The target is a YebF-like protein from Enterobacterales.

Target sequence: MNKTGLGLAIALLTMAGLSTAAQAQEQRTAKVAQCAGLQPAEVAAQVKRDFLQNRITRWEADKKLLGTATPIAWVSPDAISGKDQVWQVPLRVRGTRLDTTYHVTLNCNSGEITYGAPQ

Starting antibody Fv, with the heavy and light chains each numbered sequentially: VH: QVQLVQSGAEVKKPGASVKVSCKASGYTFTSSIMHWVRQAPGQGLEWMGRIVPLNGYTKYAPRLQDRVTMTRDTSTSTVYMELSSLRSEDTAVYYCARKDYMTWEPSFYWGQGTTVTVSS VL: DVVMTQSPLSLPVTLGQPASISCKSSQSVTDIGGKSFFNWFQQRPGQSPRRLIYEASNRDSGVPDRFSGSGSGTDFTLKISRVEAEDVGVYYCMQNMHFPLTFGQGTRLEIK

Modelled complex:
């Protein structure tokens, strides 16, 4: 949009709409420390720690689905795949009500981490 | 319920290639990983590599990395292992083995094995 | 590579007596949360291997309770409380924490 100062209110409303969509996507996408050079076992540990310490405590719907804020989380390093420092991590989670898996993408160059919906 | 059915025995000459198939049934093919493990006569088990059927990504044992290729066909629920530049020491039984990672109680099932004999 | 060293390599046992197999890894296969990426497999004569124990101590489905696994870090043990004739075969430990995945040399259990 190449609007001048007269479009600020409209641009803000458009930005707010886009920000809402971006915020919904960012609730599942976050930043962590860059981790280039890690081996799969270390990647597994980072994803498990991030989920337990930084994510599930904030995700009200997922806490209700699992039945707990302190589920058991498990990553098998031999199930991790990746290329060019971008890792696909199957994070298995056991709650009191449900067992589920999050498909996690961790970009160790940028520190971007993305959690898929629980499966 | 889970079945892993491998292709039949093969006899090969040194320098040839072999491609072993492993057809999976009784589970969601893309919810697991497939390992390949071989066993030379009278010897122990050697891990060759694994493939993730969901995305096709592979990891190979360094000793075999230059000669092994693993692929999958999701439409037929089949994984393949190809070993090139065969030598007599590649004579072995080749197993596919499935590990589930989508459930909490992971299963681990082996195919029946495929005998590959490399003889001059 | 993580070297998995089993002892003994040959284990003759009288029926009904206990058996114990040790496996040591050259580096830890236990994560910071205490989960061990460590497995025991049984291979009966002429058969494909079968997993007995996963995560060091969990019996796989259908495995008799006379089999138990223990250990953490680098030191693991498989015990059979009372050996039966059907237990004859080769037992392998395996770690799945570090690539490449590696097996122990095998322990041949025989009835004497």
């Amino acid at each position: 949009m190449n609007k001048t100062g007269l479009g600020l209110a409209i641009a803000l409303l458009t930005m707010a709409g886009l920000s809402t969509a971006a915020q919904a996507q960012e609730q599942r996408t976050a930043k962590v420390a860059q981790c280039a050079g890690l081996q799969p076992a270390e990647v597994a540990a980072q994803v498990k720690r991030d989920f337990l310490q930084n994510r599930i405590t904030r995700w009200e719907a997922d806490k209700k689905l699992l039945g707990t804020a302190t589920p058991i989380a498990w990553v098998s390093p031999d199930a991790i795949s990746g290329k060019d420092q971008v890792w696909q991590v199957p994070l298995r989670v056991r709650g009191t009500r449900l067992d589920t898996t999050y498909h996690v993408t961790l970009n160790c160059n940028s520190g971007e981490i993305t959690y898929g919906a629980p499966q | 319920q889970v079945q892993l059915v491998q292709s039949g025995a093969e006899v090969k000459k040194p320098g040839a290639s072999v491609k072993v198939s492993c057809k999976a049934s009784g589970y969601t093919f893309t919810s697991s990983i497939m390992h390949w493990v071989r066993q030379a006569p009278g010897q122990g088990l050697e891990w060759m590599g694994r493939i993730v059927p969901l995305n096709g990504y592979t990891k190979y044992a360094p000793r075999l990395q230059d000669r092994v290729t693993m692929t999958r066909d999701t439409s037929t629920s089949t994984v393949y292992m190809e070993l090139s530049s065969l030598r007599s020491e590649d004579t072995a039984v080749y197993y596919c083995a499935r590990k589930d990672y989508m459930t909490w109680e992971p299963s681990f099932y082996w195919g029946q094995g495929t005998t590959v004999t490399v003889s001059s | 590579d993580v070297v998995m060293t089993q002892s003994p390599l040959s284990l003759p046992v009288t029926l009904g007596q206990p058996a114990s197999i040790s496996c040591k890894s050259s580096q830890s296969v236990t994560d910071i949360g205490g989960k061990s990426f460590f497995n025991w497999f049984q291979q009966r004569p002429g058969q494909s291997p079968r997993r007995l124990i996963y995560e060091a101590s969990n019996r796989d489905s259908g495995v008799p309770d006379r089999f138990s696994g223990s250990g953490s870090g680098t030191d693991f043990t498989l015990k059979i409380s009372r050996v039966e004739a059907e237990d004859v075969g080769v037992y392998y430990c395996m770690q799945n924490m570090h690539f490449p995945l590696t097996f122990g040399q095998g322990t041949r259990l025989e009835i004497k």

All structures and changes in binding described here are computed predictions, and none has been measured.

## Variant 1: heavy L54R

Heavy L54R, in CDR-H2, is predicted to boost binding over the starting design. The leucine only grazes target H103, whereas the arginine packs against it. The likely advantage is reach, since arginine is longer and ends in a flat guanidinium group that can lie against a ring. This variant becomes the working design.

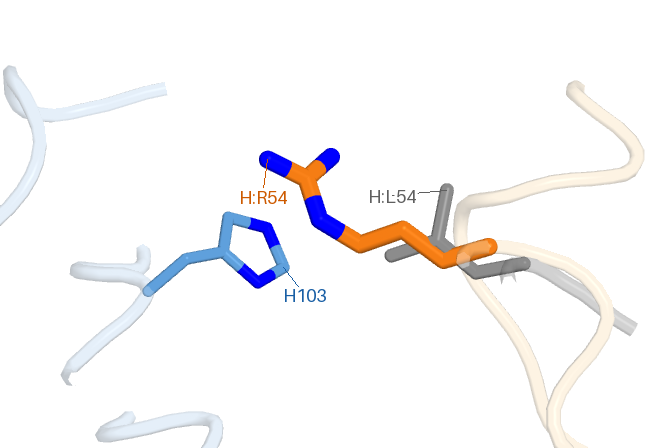
Heavy L54R beside target H103, with the old side chain in gray, the new one in orange and the target in blue. The close-ups each come from a single predicted structure, whose polar contacts are dashed; the text goes by what most predictions agree on, which may be fewer bonds.

## Variant 2: light F99S

With light F99S, in CDR-L3, the antibody is expected to be a much weaker binder than the working design. The phenylalanine rests against target P40 and D78. With serine, the complex cannot be modelled reliably, so there are no new contacts to compare. A small polar side chain presumably leaves bare the surface that the ring covers.

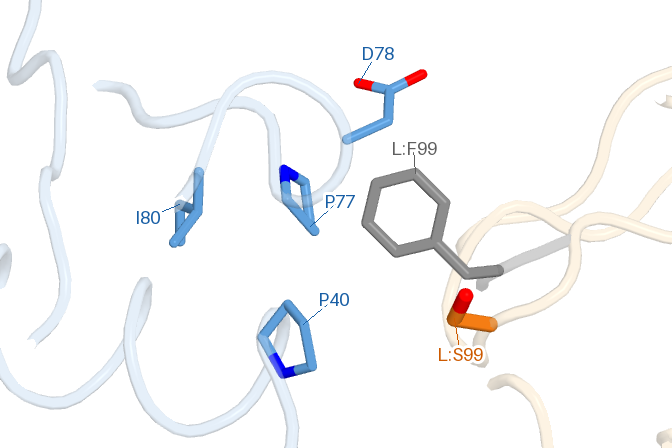
Light F99S with target P40, P77, D78 and I80.

## Variant 3: light F99V

Light F99V is predicted to diminish binding sharply. Again, no dependable bound arrangement emerges. Valine is nonpolar, but it is short and branches close to the backbone. Hydrophobicity alone therefore seems insufficient, and spanning target P40 and D78 may take the length and flat face of phenylalanine. Light F99 stays.

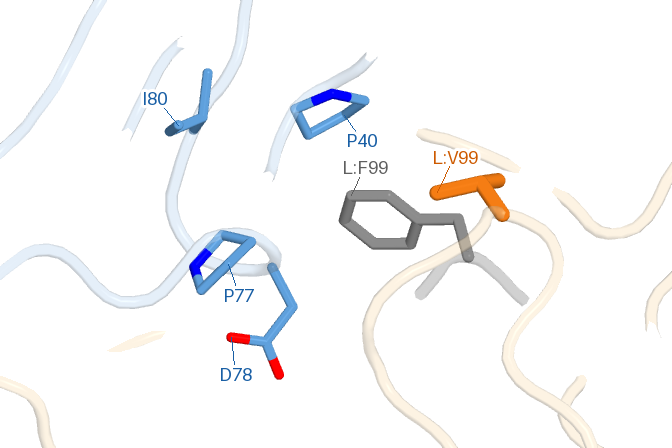
Light F99V near target P40, P77, D78 and I80.

## Variant 4: light F37L

A much weaker binder is expected from light F37L, in CDR-L1. Leucine still touches target W74 and P77, as phenylalanine does, while elsewhere heavy H35 loses its packing against target D78. These modest changes do not fully explain so large an effect. An aromatic face may fit tryptophan and proline rings better than a branched aliphatic group can. The substitution is dropped.

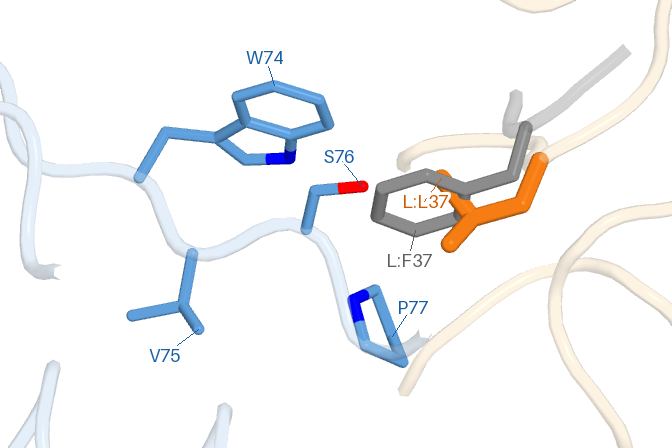
Light F37L alongside target W74, V75, S76 and P77.

## Variant 5: heavy K99S

Heavy K99S, in CDR-H3, is predicted to diminish binding greatly. The lysine donates a hydrogen bond to target S76 and forms a salt bridge with target D78. The serine variant cannot be placed on the target with confidence. Being short and neutral, serine probably leaves the aspartate enclosed by the antibody without its countercharge. The working design keeps the lysine.

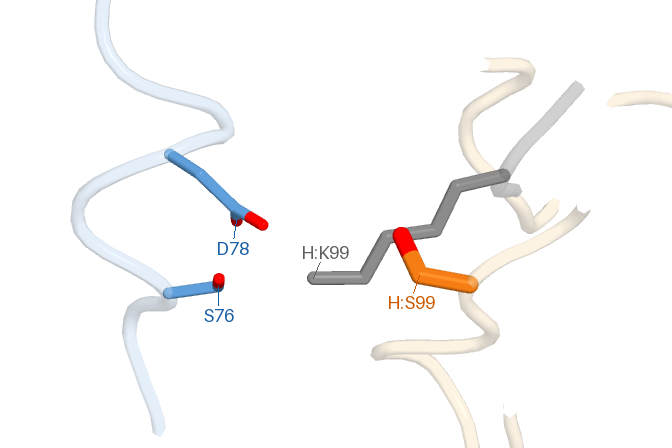
Heavy K99S with target S76 and D78.

## Variant 6: heavy W104F and light K35N

Together, heavy W104F and light K35N are expected to give a stronger binder. In CDR-H3, heavy W104 lies against target I72, W74, R92, V93 and R94, and its backbone hydrogen-bonds to R92. Phenylalanine gives up that bond but retains the packing and extends it to target D99. The smaller ring may settle more comfortably among these nonpolar groups and arginine stems.

In CDR-L1, light N35 contacts target W74 just as the lysine does. Removing a positive charge near target K48 could help, but the gain cannot be assigned to either substitution alone. Both enter the working design.

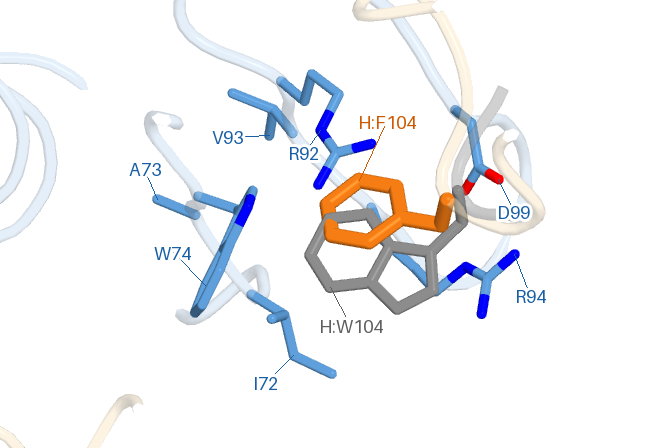
Heavy W104F among target I72, W74, R92, V93, R94 and D99.

## Variant 7: light F99Y

Light F99Y is predicted to diminish binding markedly. Tyrosine preserves the packing against target P40 and D78 and adds a hydrogen bond to the D78 backbone. Elsewhere, however, heavy H35 loses the hydrogen bond it makes to target D78 in the working design, and heavy F104 loses contact with target I72.

Making room for the hydroxyl may shift the antibody on the target, so that a new hydrogen bond costs more than it returns. Taken with serine and valine, this suggests a site closely fitted to phenylalanine, which is retained.

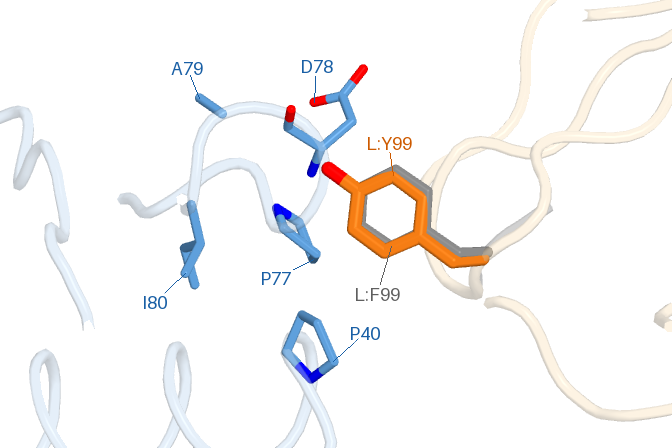
Light F99Y with target P40, P77, D78, A79 and I80.

## Variant 8: heavy F104Y

The variant carrying heavy F104Y is expected to be a weaker binder. Tyrosine restores the backbone hydrogen bond to target R92, but of the broad patch that phenylalanine covers, it packs only against target R94. The polar hydroxyl plausibly keeps the ring from seating near target I72, W74 and V93. Packing appears to matter more here than the backbone bond, and heavy F104 remains.

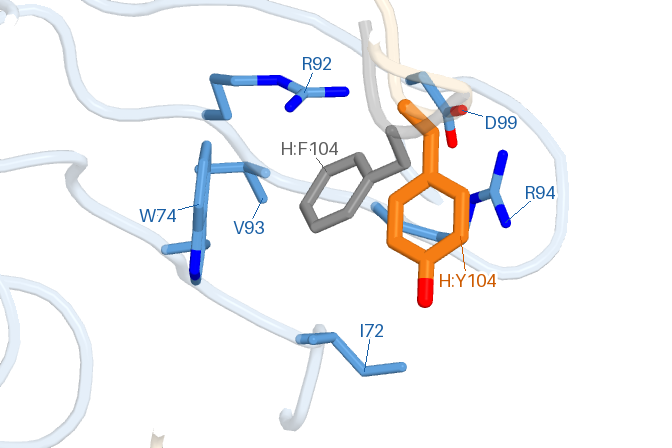
Heavy F104Y with target I72, W74, R92, V93, R94 and D99.

## Variant 9: heavy D100W and light N96R

Combining heavy D100W in CDR-H3 with light N96R in CDR-L3 is predicted to diminish binding severely. Heavy D100 only brushes target R92, while light N96 both packs against target D78 and hydrogen-bonds to it. The variant yields no trustworthy model of the complex.

Arginine complements aspartate in charge, but it may be too long for the crowded space around target D78. The bulky tryptophan could equally disturb CDR-H3. The two effects cannot be separated, and neither substitution is kept.

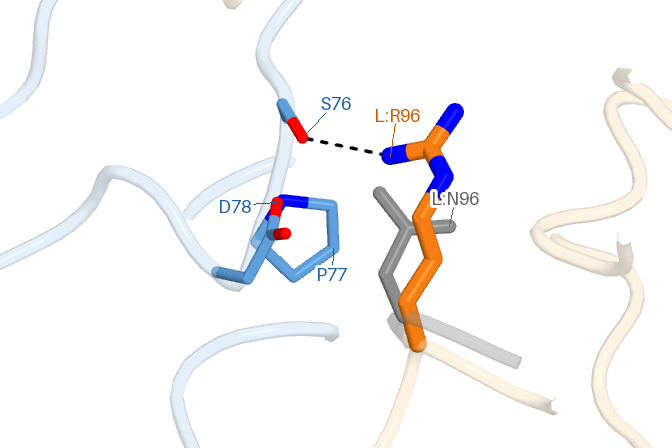
Light N96R beside target S76, P77 and D78.

## Variant 10: heavy F104R

Heavy F104R is expected to make the antibody a weaker binder. The extensive packing of the phenyl ring shrinks to a glancing contact with target R94, and heavy Y101 no longer rests on target A79. A flexible cation probably suits this partly nonpolar patch poorly, especially with the like charges of target R92 and R94 nearby. The working design is unchanged.

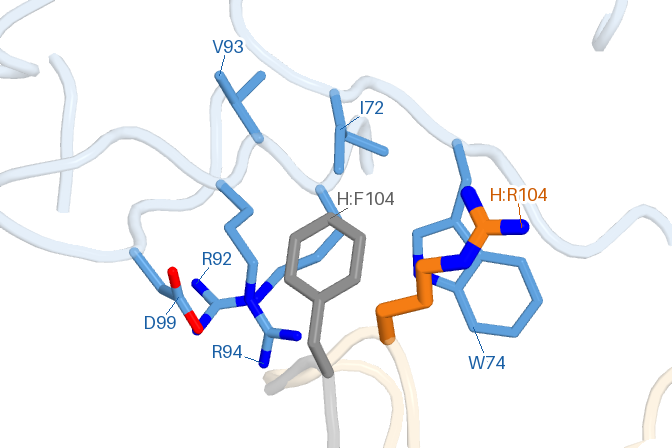
Heavy F104R with target I72, W74, R92, V93, R94 and D99.

## Variant 11: heavy N55D and light N35R

The pairing of heavy N55D with light N35R is predicted to diminish binding substantially. Locally, little changes: the aspartate in CDR-H2 keeps the hydrogen bond to target S81, and the arginine in CDR-L1 still lies against target W74. Farther away, the hydrogen bond from heavy H35 to target D78 disappears.

The contacts leave the size of the loss unexplained. Each substitution replaces a neutral amide with a charged group, which is harder to strip of water, and the arginine may also be repelled by target K48. Either could be responsible, and both are set aside.

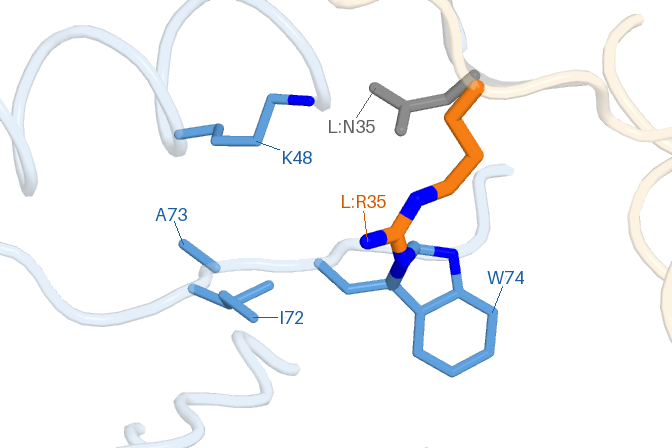
Light N35R near target K48, I72, A73 and W74.

## Variant 12: heavy I33F

With heavy I33F, in CDR-H1, a far weaker binder is expected. Isoleucine fits against target D78 and A79, whereas the phenylalanine variant has no well-defined position on the target. The larger, rigid ring probably crowds this target loop and disturbs its other antibody partners. Heavy I33 is kept.

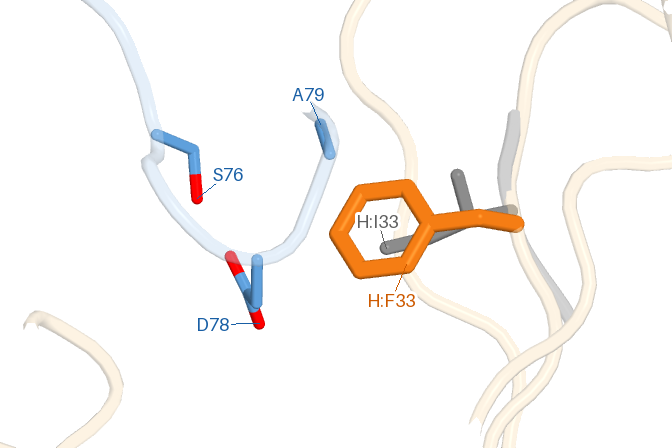
Heavy I33F beside target S76, D78 and A79.

## Variant 13: heavy H35F

Heavy H35F, also in CDR-H1, is predicted to boost binding. Histidine packs against target D78 and hydrogen-bonds to it, while phenylalanine keeps only the packing, so the contacts alone do not account for the gain.

One reading is that target D78 already has enough polar partners in heavy K99 and light N96, and that the phenyl ring fills the neighbouring space better. It also suggests that losing the histidine's hydrogen bond is not in itself what harms variants 7 and 11. Heavy H35F joins the working design.

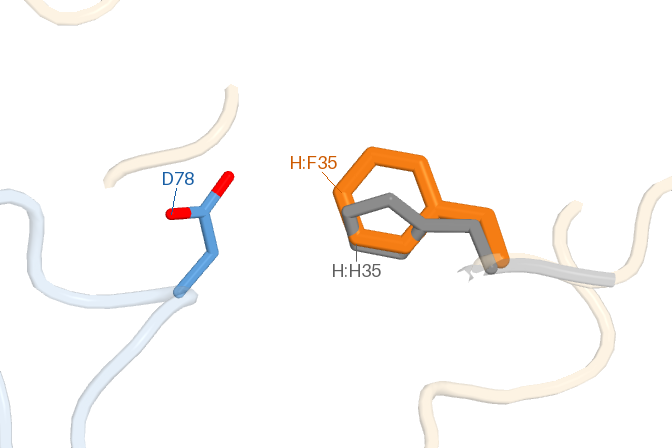
Heavy H35F next to target D78.

## Variant 14: heavy K99D and light N35R

An antibody with both heavy K99D and light N35R is expected to be a much weaker binder. In the working design, heavy K99 hydrogen-bonds to target S76 and forms a salt bridge with target D78, while light N35 touches target W74. How the variant would sit on the target is left uncertain.

Placing one carboxylate beside another is a likely cause, consistent with heavy K99S. However, light N35R also appears in variant 11 and is never tested alone, so it may contribute. Neither substitution is carried forward.

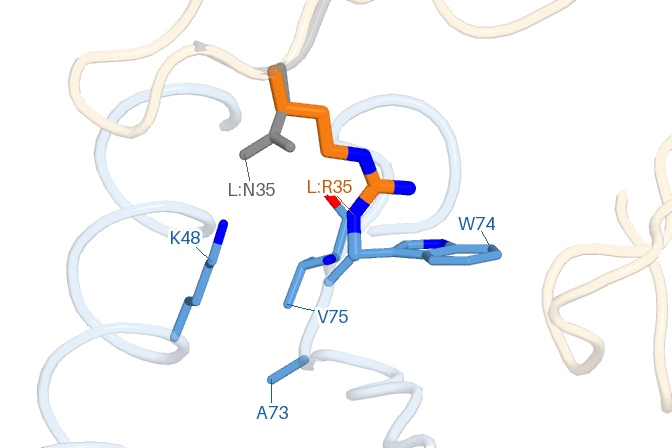
Light N35R with target K48, A73, W74 and V75.

## The final design

The best design is variant 13, which carries heavy H35F, L54R and W104F together with light K35N. It is expected to be a much stronger binder than the starting antibody, and its interface is modelled with confidence.

Final sequence: VH: QVQLVQSGAEVKKPGASVKVSCKASGYTFTSSIMFWVRQAPGQGLEWMGRIVPRNGYTKYAPRLQDRVTMTRDTSTSTVYMELSSLRSEDTAVYYCARKDYMTFEPSFYWGQGTTVTVSS VL: DVVMTQSPLSLPVTLGQPASISCKSSQSVTDIGGNSFFNWFQQRPGQSPRRLIYEASNRDSGVPDRFSGSGSGTDFTLKISRVEAEDVGVYYCMQNMHFPLTFGQGTRLEIK

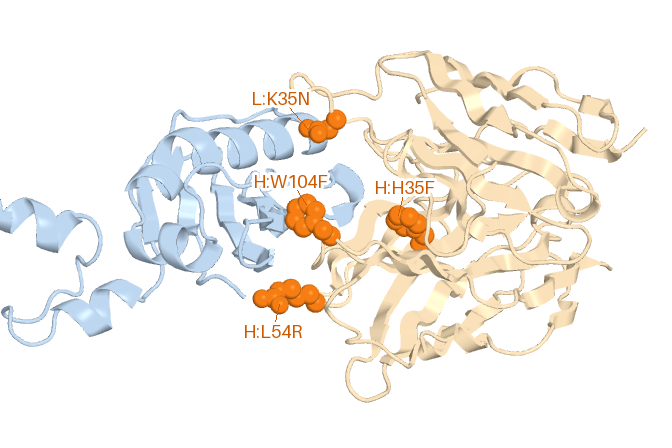
The whole final complex, with the target in pale blue, the antibody in pale orange and the side chains that differ from the start as orange spheres.

## What this target wants from a binder

The predictions favor a close-fitting enclosure for target D78. Heavy K99 supplies the positive charge, light N96 a compact hydrogen-bonding partner, and heavy R50 hydrogen bonds to the backbone of target D78 and I80. Heavy I33 and F35 and light F99 and L101 form the nonpolar walls.

Around target W74, the predictions favor plain phenyl rings at light 37 and heavy 104, accompanied by a neutral asparagine at light 35. A long arginine at heavy 54 reaches target H103, and heavy N55 hydrogen-bonds to target S81. Light D31 and E55 form salt bridges with target K48 and R92, respectively, although no variant tests them.

The changes to avoid, on these predictions, are removing or reversing the charge at heavy 99, shrinking light F37 or F99, putting a bulky ring at heavy 33, and placing polar side chains at light 99 or heavy 104. Paired substitutions that include arginine at light 35 or 96 are also disfavored. Provided target D78 keeps its polar partners, the predictions favor snug packing over an extra hydrogen bond.